Designing a minibinder against a Pseudomonas phage tail assembly chaperone-like domain-containing protein

Target sequence: MFAKWIEEDGRFAFELTDNGGIEISDDEHAALFEPHQMVKIIGRGVDGRPELQDPPQPTADELAAIERTWRDNQLSLTDGVVTRHRDELEDGSETTLTATQYAELQTYRRVLRGWPESGEFPLKEHRPVAPSWLAIQSQ

Starting binder: SVIKEAKEILKIPDLSDEEIIILTKFQIELYKMIKSGGLSGDERAEVIYLIHEIRKKIYIYKWRNQ

Predicted structure:
């Protein structure tokens, strides 16, 4: 088994035939992939060999991507609620939301749109908080 | 297949507790596929890549929820 470091990918490629990498035993290869090590990464050791390492902390960009996707999903999930309320008003029907609830929803959506520009971004603990009544509709 | 399902879950940036539990189980199944020795070279490379991605996602999840 041959382990070659791929600079572009920041990880090892493993091949049965010589790929220009370091030869490792089948037992060494199996040990790198054992499930009880599932929170370790396979990194490059000081000797150039693959070894299990503690992962680096997540980058600011990785955390920001998660928070932007969460924010976009919250806006997407609430788009239908907004449209339904407006359709009910136009039809003269009894609305599902009260006027107060609709105003709270619009405030939540405005705060969501500004989340990436908040001084607390991308801290998950400081995500905009949905109105309590919205939890049923956001599931 | 485990491979197809793992790829779909890995596309989700903000994984839930349930999705992490599923990925943990998938890593075990992917490891068994490597040990069984029935994979082509391309299949083996894909499975190794998926295990790497699963480990990274589980780590980010645990880091954010400490």
């Amino acid at each position: 088994m041959f382990a070659k470091w791929i600079e572009e990918d920041g990880r090892f490629a493993f091949e049965l035939t010589d790929n220009g990498g370091i030869e490792i035993s089948d037992d060494e290869h199996a040990a790198l992939f054992e499930p009880h090590q599932m929170v370790k990464i396979i990194g490059r050791g000081v000797d150039g060999r693959p070894e299990l390492q503690d992962p680096p902390q997540p980058t600011a960009d990785e955390l920001a991507a998660i928070e932007r996707t969460w924010r976009d999903n919250q806006l997407s999930l609430t788009d239908g609620v907004v449209t339904r309320h407006r359709d009910e008003l136009e039809d003269g029907s009894e609305t599902t939301l009260t006027a107060t609830q609709y105003a709270e929803l619009q405030t939540y959506r405005r705060v969501l749109r500004g989340w990436p520009e908040s001084g607390e971004f991308p801290l998950k603990e400081h995500r905009p908080v949905a109105p309590s009544w919205l939890a049923i509709q956001s599931q | 297949s485990v491979i197809k399902e793992a790829k779909e879950i890995l596309k989700i940036p903000d994984l839930s507790d349930e999705e992490i539990i599923i990925l943990t189980k998938f890593q075990i199944e992917l490891y068994k596929m490597i040990k069984s020795g029935g994979l082509s070279g391309d299949e083996r490379a894909e499975v190794i890549y998926l295990i790497h991605e699963i480990r990274k996602k589980i780590y980010i999840y645990k880091w954010r929820n400490q």

All structures and binding outcomes here are computed predictions, not measurements.

1. Were the binder to carry R64H, how would it fare against the template, the best design so far? Prediction: likely better. Arg64, in the binder's third helix, pairs with target Glu67 but sits near the like-charged Arg127. Histidine hydrogen-bonds to Glu67 and adds contact with Ile66, perhaps easing repulsion. R64H joins the template.

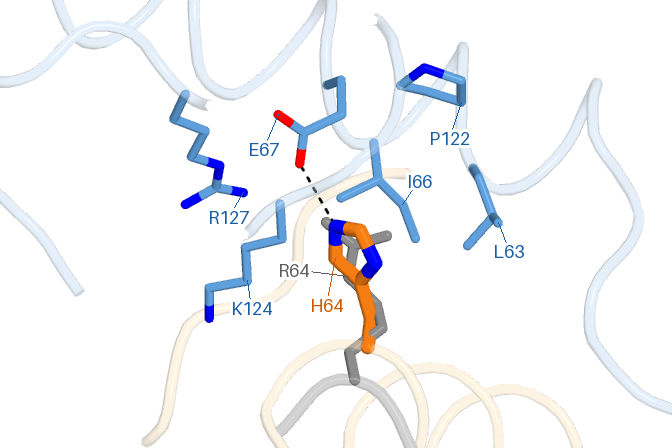
R64H near target Ile66, Glu67 and Arg127, with the old side chain gray, the new one orange and target residues blue. In every panel, a dashed line is a polar contact in that particular model; the text counts only contacts that most of the models share.

2. What is D14L likely to do to binding? Prediction: likely nothing. In this binder loop, leucine meets the same target residues as aspartate, Ile66, Thr69 and Trp70, so the charge seems dispensable. The template stays.

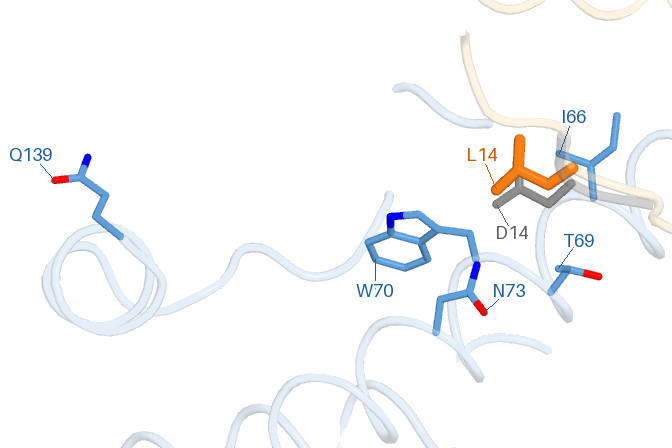
D14L beside target Ile66, Thr69 and Trp70.

3. What is the likely effect of Y59I? Prediction: a large loss in binding. Tyr59, in the third helix, lies against target Pro55, Pro56 and Pro58. Isoleucine reaches only Pro55 and Val39, suggesting that this proline-rich loop needs a broad ring to cover it. Tyrosine stays.

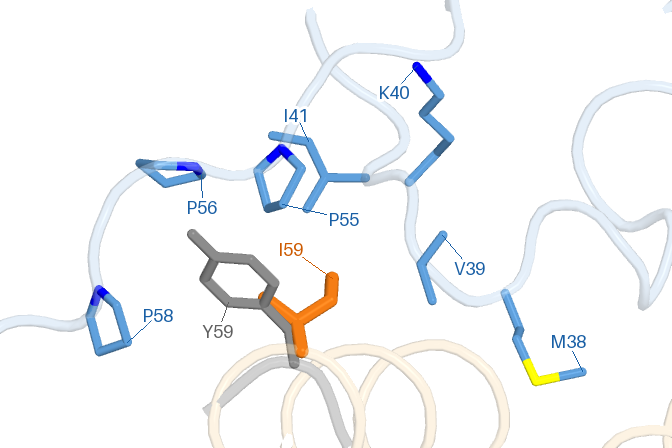
Y59I with target Val39, Pro55, Pro56 and Pro58.

4. Imagine the template with T24M+Q27H. How would its affinity compare? Prediction: higher. In the second helix, Thr24 has no stable contact and Gln27 only grazes target Pro35. Methionine reaches target Met38, while histidine rests against Pro35 and Met38. Better coverage of these nonpolar residues may explain the gain, though neither mutation can be credited alone. Both are kept.

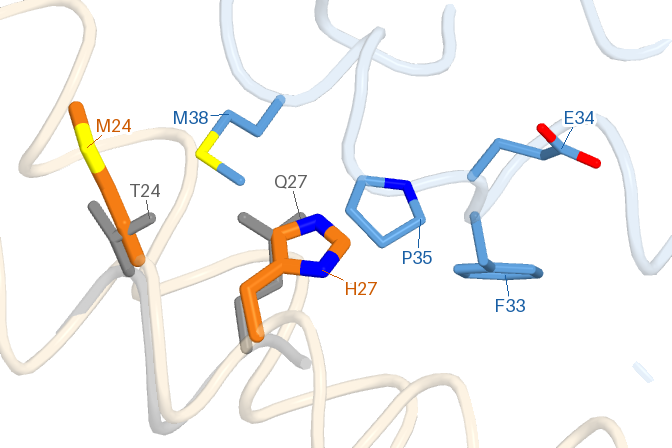
T24M+Q27H beside target Pro35 and Met38.

5. How would a binder carrying S16H+W63I fare? Prediction: likely far worse. Ser16, in a binder loop, only brushes target Gln139, whereas Trp63, in the third helix, covers target Gln57, Pro58 and Leu63. The variant cannot be placed reliably. Losing the large ring is a plausible cause, but the mutations are not separated. Both are dropped.

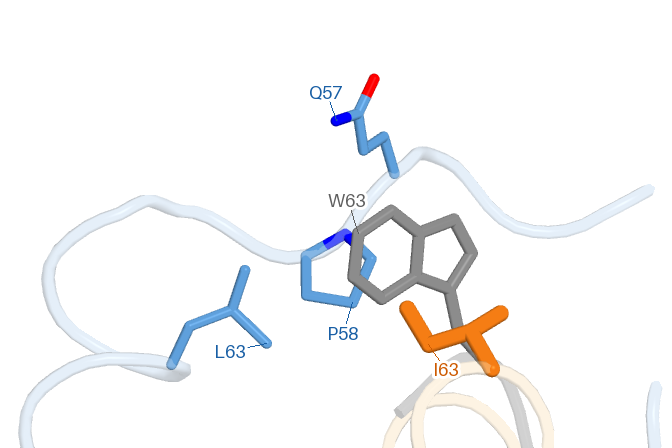
W63I near target Gln57, Pro58 and Leu63, with the variant laid onto the earlier design's pose.

6. What is N65D likely to do to binding? Prediction: diminish it sharply. Asn65, near the binder's end, hydrogen-bonds to target Lys124. Aspartate might seem a natural partner for lysine, yet it holds no lasting contact, and the binder's loop slips from target Ala65, Ile66 and Thr69. The neutral amide appears to fit better, and stays.

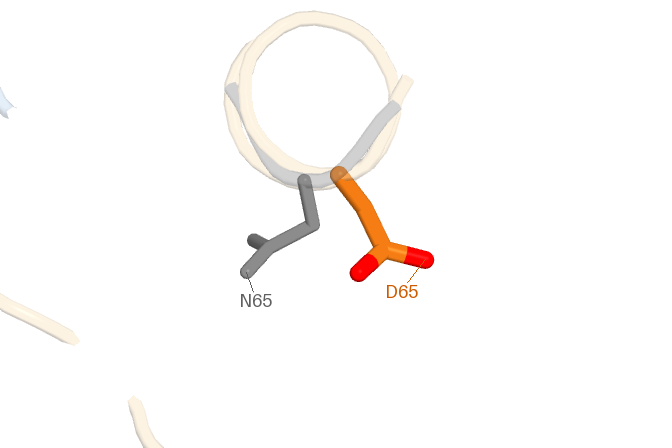
N65D with the old binder laid onto the new pose, where no target residue is close enough to be drawn.

7. What is the likely effect of R44M? Prediction: no real change. Arg44, in the third helix, touches target Met1 and hydrogen-bonds to the Phe14 backbone. Methionine gives up both and only skims target His29, so those contacts seem to contribute little. The template stays.

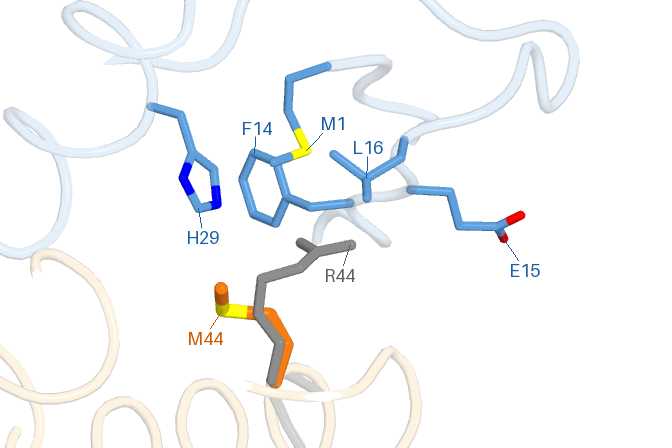
R44M near target Met1, Phe14 and His29.

8. Imagine the template with D14E. How would its affinity compare? Prediction: lower. The longer side chain trades contact with target Ile66 and Thr69 for salt bridges to Lys124 and Arg127, and binder His64 loses its bond to target Glu67. Exposed salt bridges may not repay those losses. Aspartate stays.

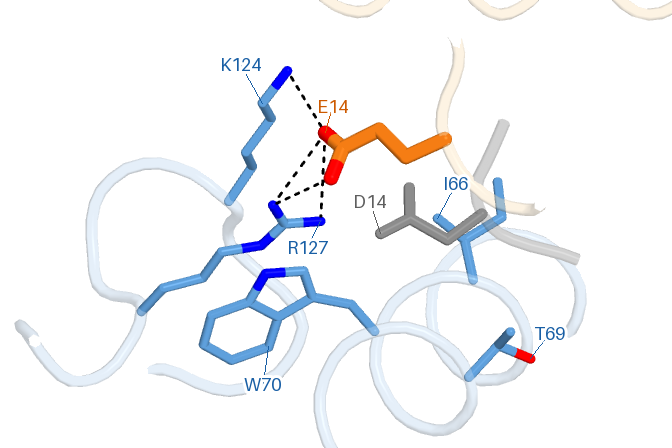
D14E among target Ile66, Thr69, Lys124 and Arg127.

9. Were the binder to carry I28F+R44N, how would it fare? Prediction: likely worse. Phe28, in the second helix, meets target Pro35 as isoleucine did. Asn44 keeps the bond to the target's Phe14 backbone but loses Met1, and binder Trp63 leaves target Gln57. Methionine's tolerance at 44 casts suspicion on the bulkier Phe28, without isolating it. Neither is kept.

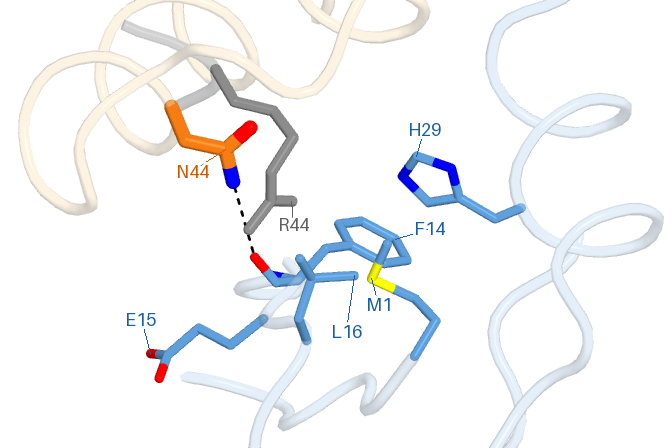
R44N near target Met1 and Phe14.

10. What is the reversal H64R likely to do to binding? Prediction: likely nothing. Arginine regains the salt bridge to target Glu67 and bonds to the Pro122 backbone, but again sits near Arg127. Binder Asp14 also shifts to salt bridges with target Lys124 and Arg127. Histidine stays, though its advantage in step 1 evidently depends on context or is less firm than it looked.

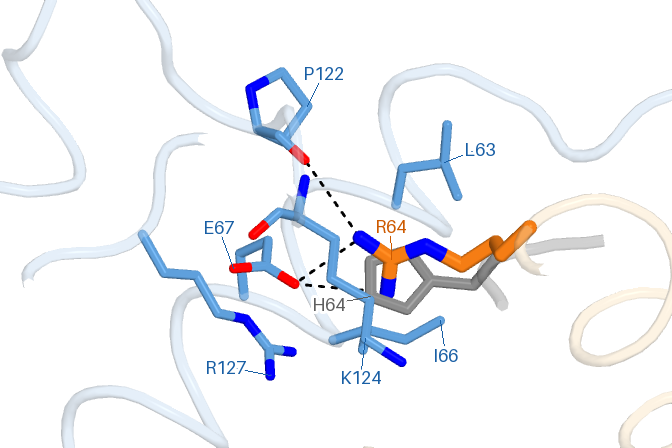
H64R with target Glu67, Pro122, Lys124 and Arg127.

11. What is the likely effect of I34L? Prediction: a gain in binding. Ile34, in the second helix, touches target Phe33. Leucine keeps that contact and reaches His29, while binder Arg55 gains a hydrogen bond to the Phe33 backbone. Branching farther from the main chain probably suits this surface. I34L joins the template.

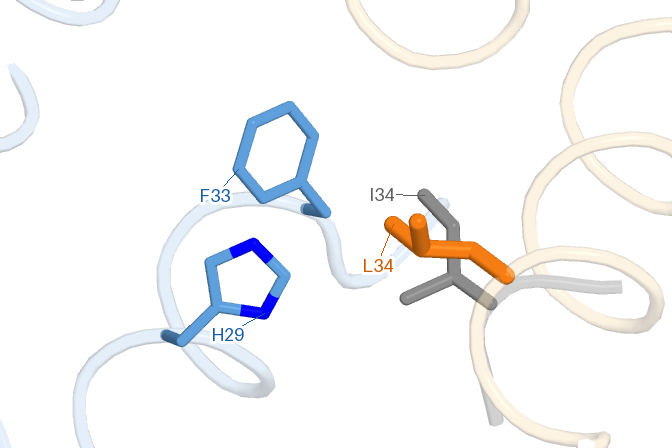
I34L against target His29 and Phe33.

12. Imagine the template with H52Q. How would its affinity compare? Prediction: roughly unchanged. In the third helix, glutamine keeps histidine's contact with target Arg11 and adds Phe33. Around Arg11, binder Glu53 gains a salt bridge, but Tyr49 loses contact and Lys56 brings like charge close. These shifts may cancel. Histidine stays.

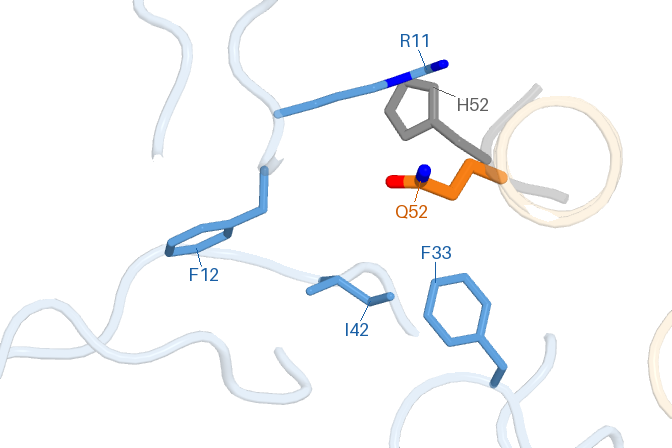
H52Q near target Arg11 and Phe33.

13. How would a binder carrying I48A fare? Prediction: likely on par with the template. Ile48, in the third helix, touches target Phe14 and Phe33, while alanine retains only Phe33. As in step 7, contact with Phe14 appears expendable. The template stays.

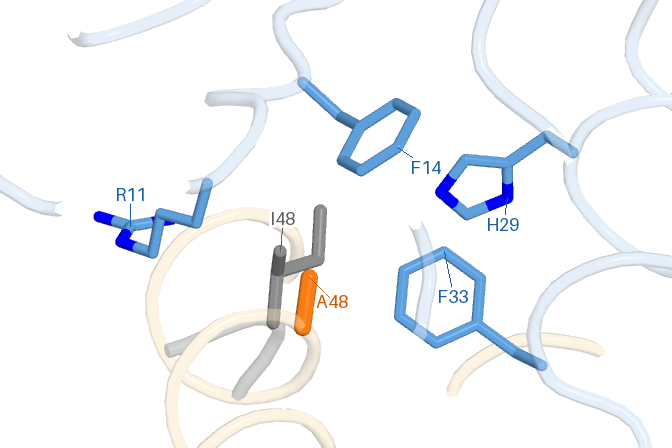
I48A beside target Phe14 and Phe33.

14. What is R55L likely to do to binding? Prediction: diminish it greatly. Arg55, midway along the third helix, hydrogen-bonds to the target backbone at Leu32, Phe33 and Glu34 and leans on Met38. Leucine's side chain cannot donate hydrogen bonds, and no dependable binding pose emerges. Arginine probably anchors the binder at the end of this target helix, and stays.

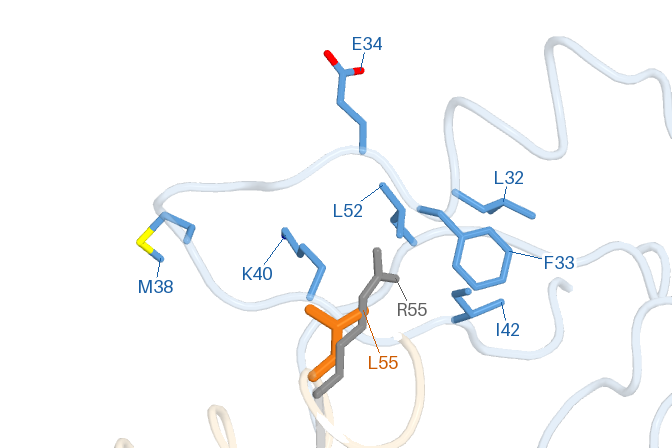
R55L near target Leu32, Phe33, Glu34 and Met38.

15. What is the likely effect of A45E? Prediction: a loss in binding. Ala45, in the third helix, has no regular partner on the target. Glutamate puts a negative charge beside target Glu15, presumably causing repulsion. Alanine stays.

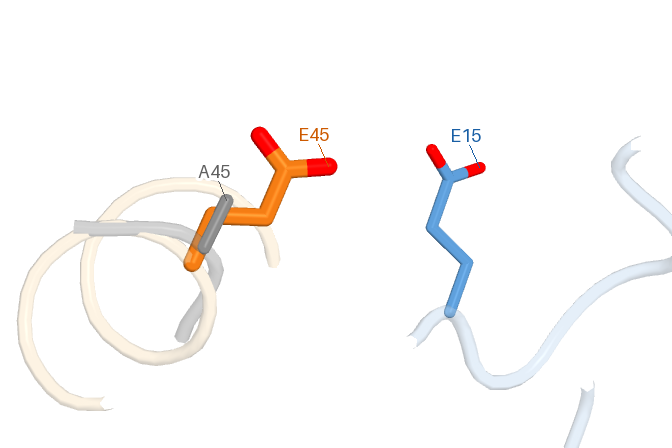
A45E beside target Glu15.

16. Imagine the template with R44E+R55K. How would its affinity compare? Prediction: far lower. Binder Arg44 now touches target Met1 and Leu16 and bonds to Phe14 and His29, while Arg55 grips the backbone from Leu32 to Glu34. The variant finds no convincing pose. Lysine lacks arginine's broad array of donors, and Glu44 might repel target Glu15, but either or both could be responsible. Both are dropped.

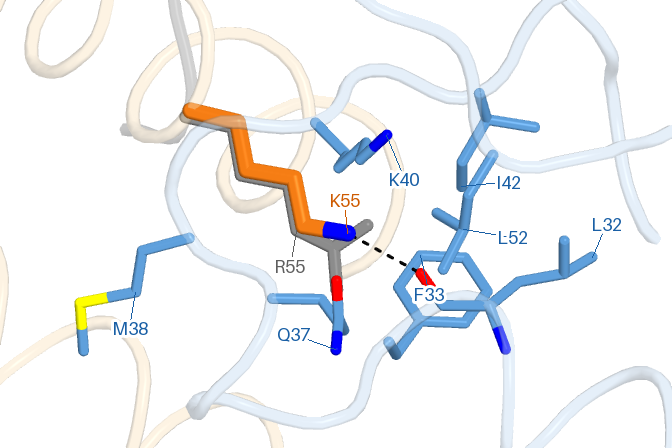
R55K near target Leu32, Phe33 and Met38.

17. Were the binder to carry I60L, how would it fare? Prediction: likely far worse. In the third helix, leucine keeps isoleucine's contacts with target Pro58 and Glu62 and adds Ile66. However, binder Lys56 loses its salt bridge to target Glu62, and Tyr59 leaves target Ile41. The contacts do not fully explain so large a drop. Isoleucine stays.

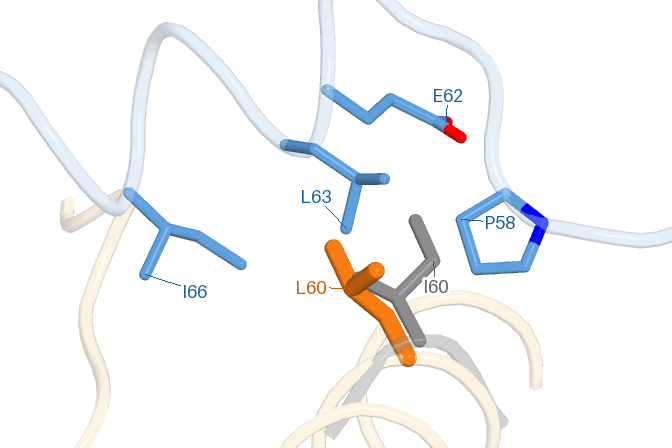
I60L with target Pro58, Glu62 and Ile66.

18. What is H27R likely to do to binding? Prediction: diminish it sharply. Arginine keeps histidine's contacts with target Pro35 and Met38 and adds a bond to the Pro35 backbone. But binder Ile28 leaves Pro35, and Arg55 exchanges its bonds to the target's Phe33 and Glu34 for one to Gln37. Disturbing that anchor may outweigh the new bond. Histidine stays.

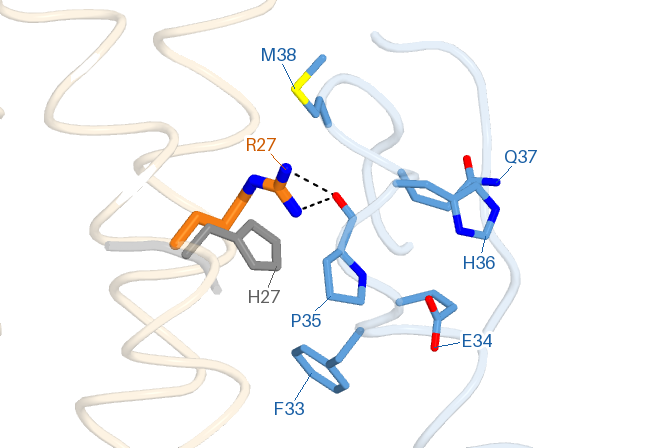
H27R near target Phe33, Glu34, Pro35 and Met38.

The best design is the template from step 11, carrying T24M+Q27H+I34L+R64H. It is predicted to bind far better than the starting binder, with a confidently modelled interface.

Final binder: SVIKEAKEILKIPDLSDEEIIILMKFHIELYKMLKSGGLSGDERAEVIYLIHEIRKKIYIYKWHNQ

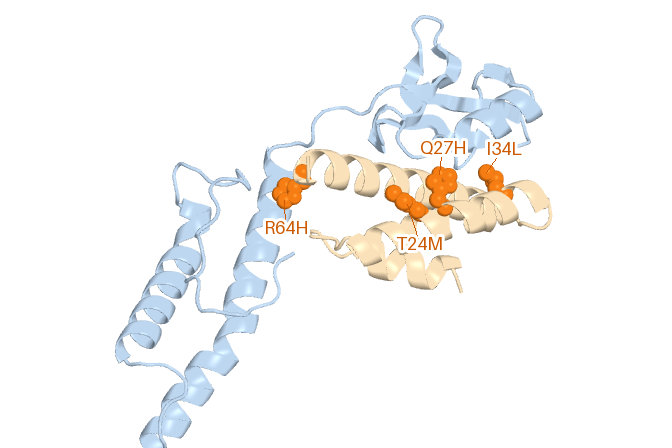
The final complex, with the target pale blue, the binder pale orange and side chains that differ from the start shown as orange spheres.

What does this target want from a binder? The predictions favor arginine at binder position 55, bonded to the target backbone from Leu32 to Glu34. Around it they favor close-fitting cover: Leu34 over target His29 and Phe33, and Met24 together with His27 over Pro35 and Met38. Binder Tyr31 and Ile51 also meet target Phe33, but go untested.

Along the target's proline-rich loop, the predictions favor Tyr59's aromatic ring, the branched shape of Ile60 and probably the large ring of Trp63. At the binder's end they favor neutral Asn65 facing target Lys124, with a less certain preference for histidine at 64. There is more latitude elsewhere, as Leu14, Met44, Ala48 and Gln52 are each tolerated singly.

The predictions argue against removing or displacing the Arg55 anchor, putting arginine at 27, shrinking the ring at 59, or placing an acid at 45, beside target Glu15. Even the conservative mutations D14E, I60L and N65D are predicted to weaken binding, and a new contact is no assurance of a gain when neighboring residues lose theirs.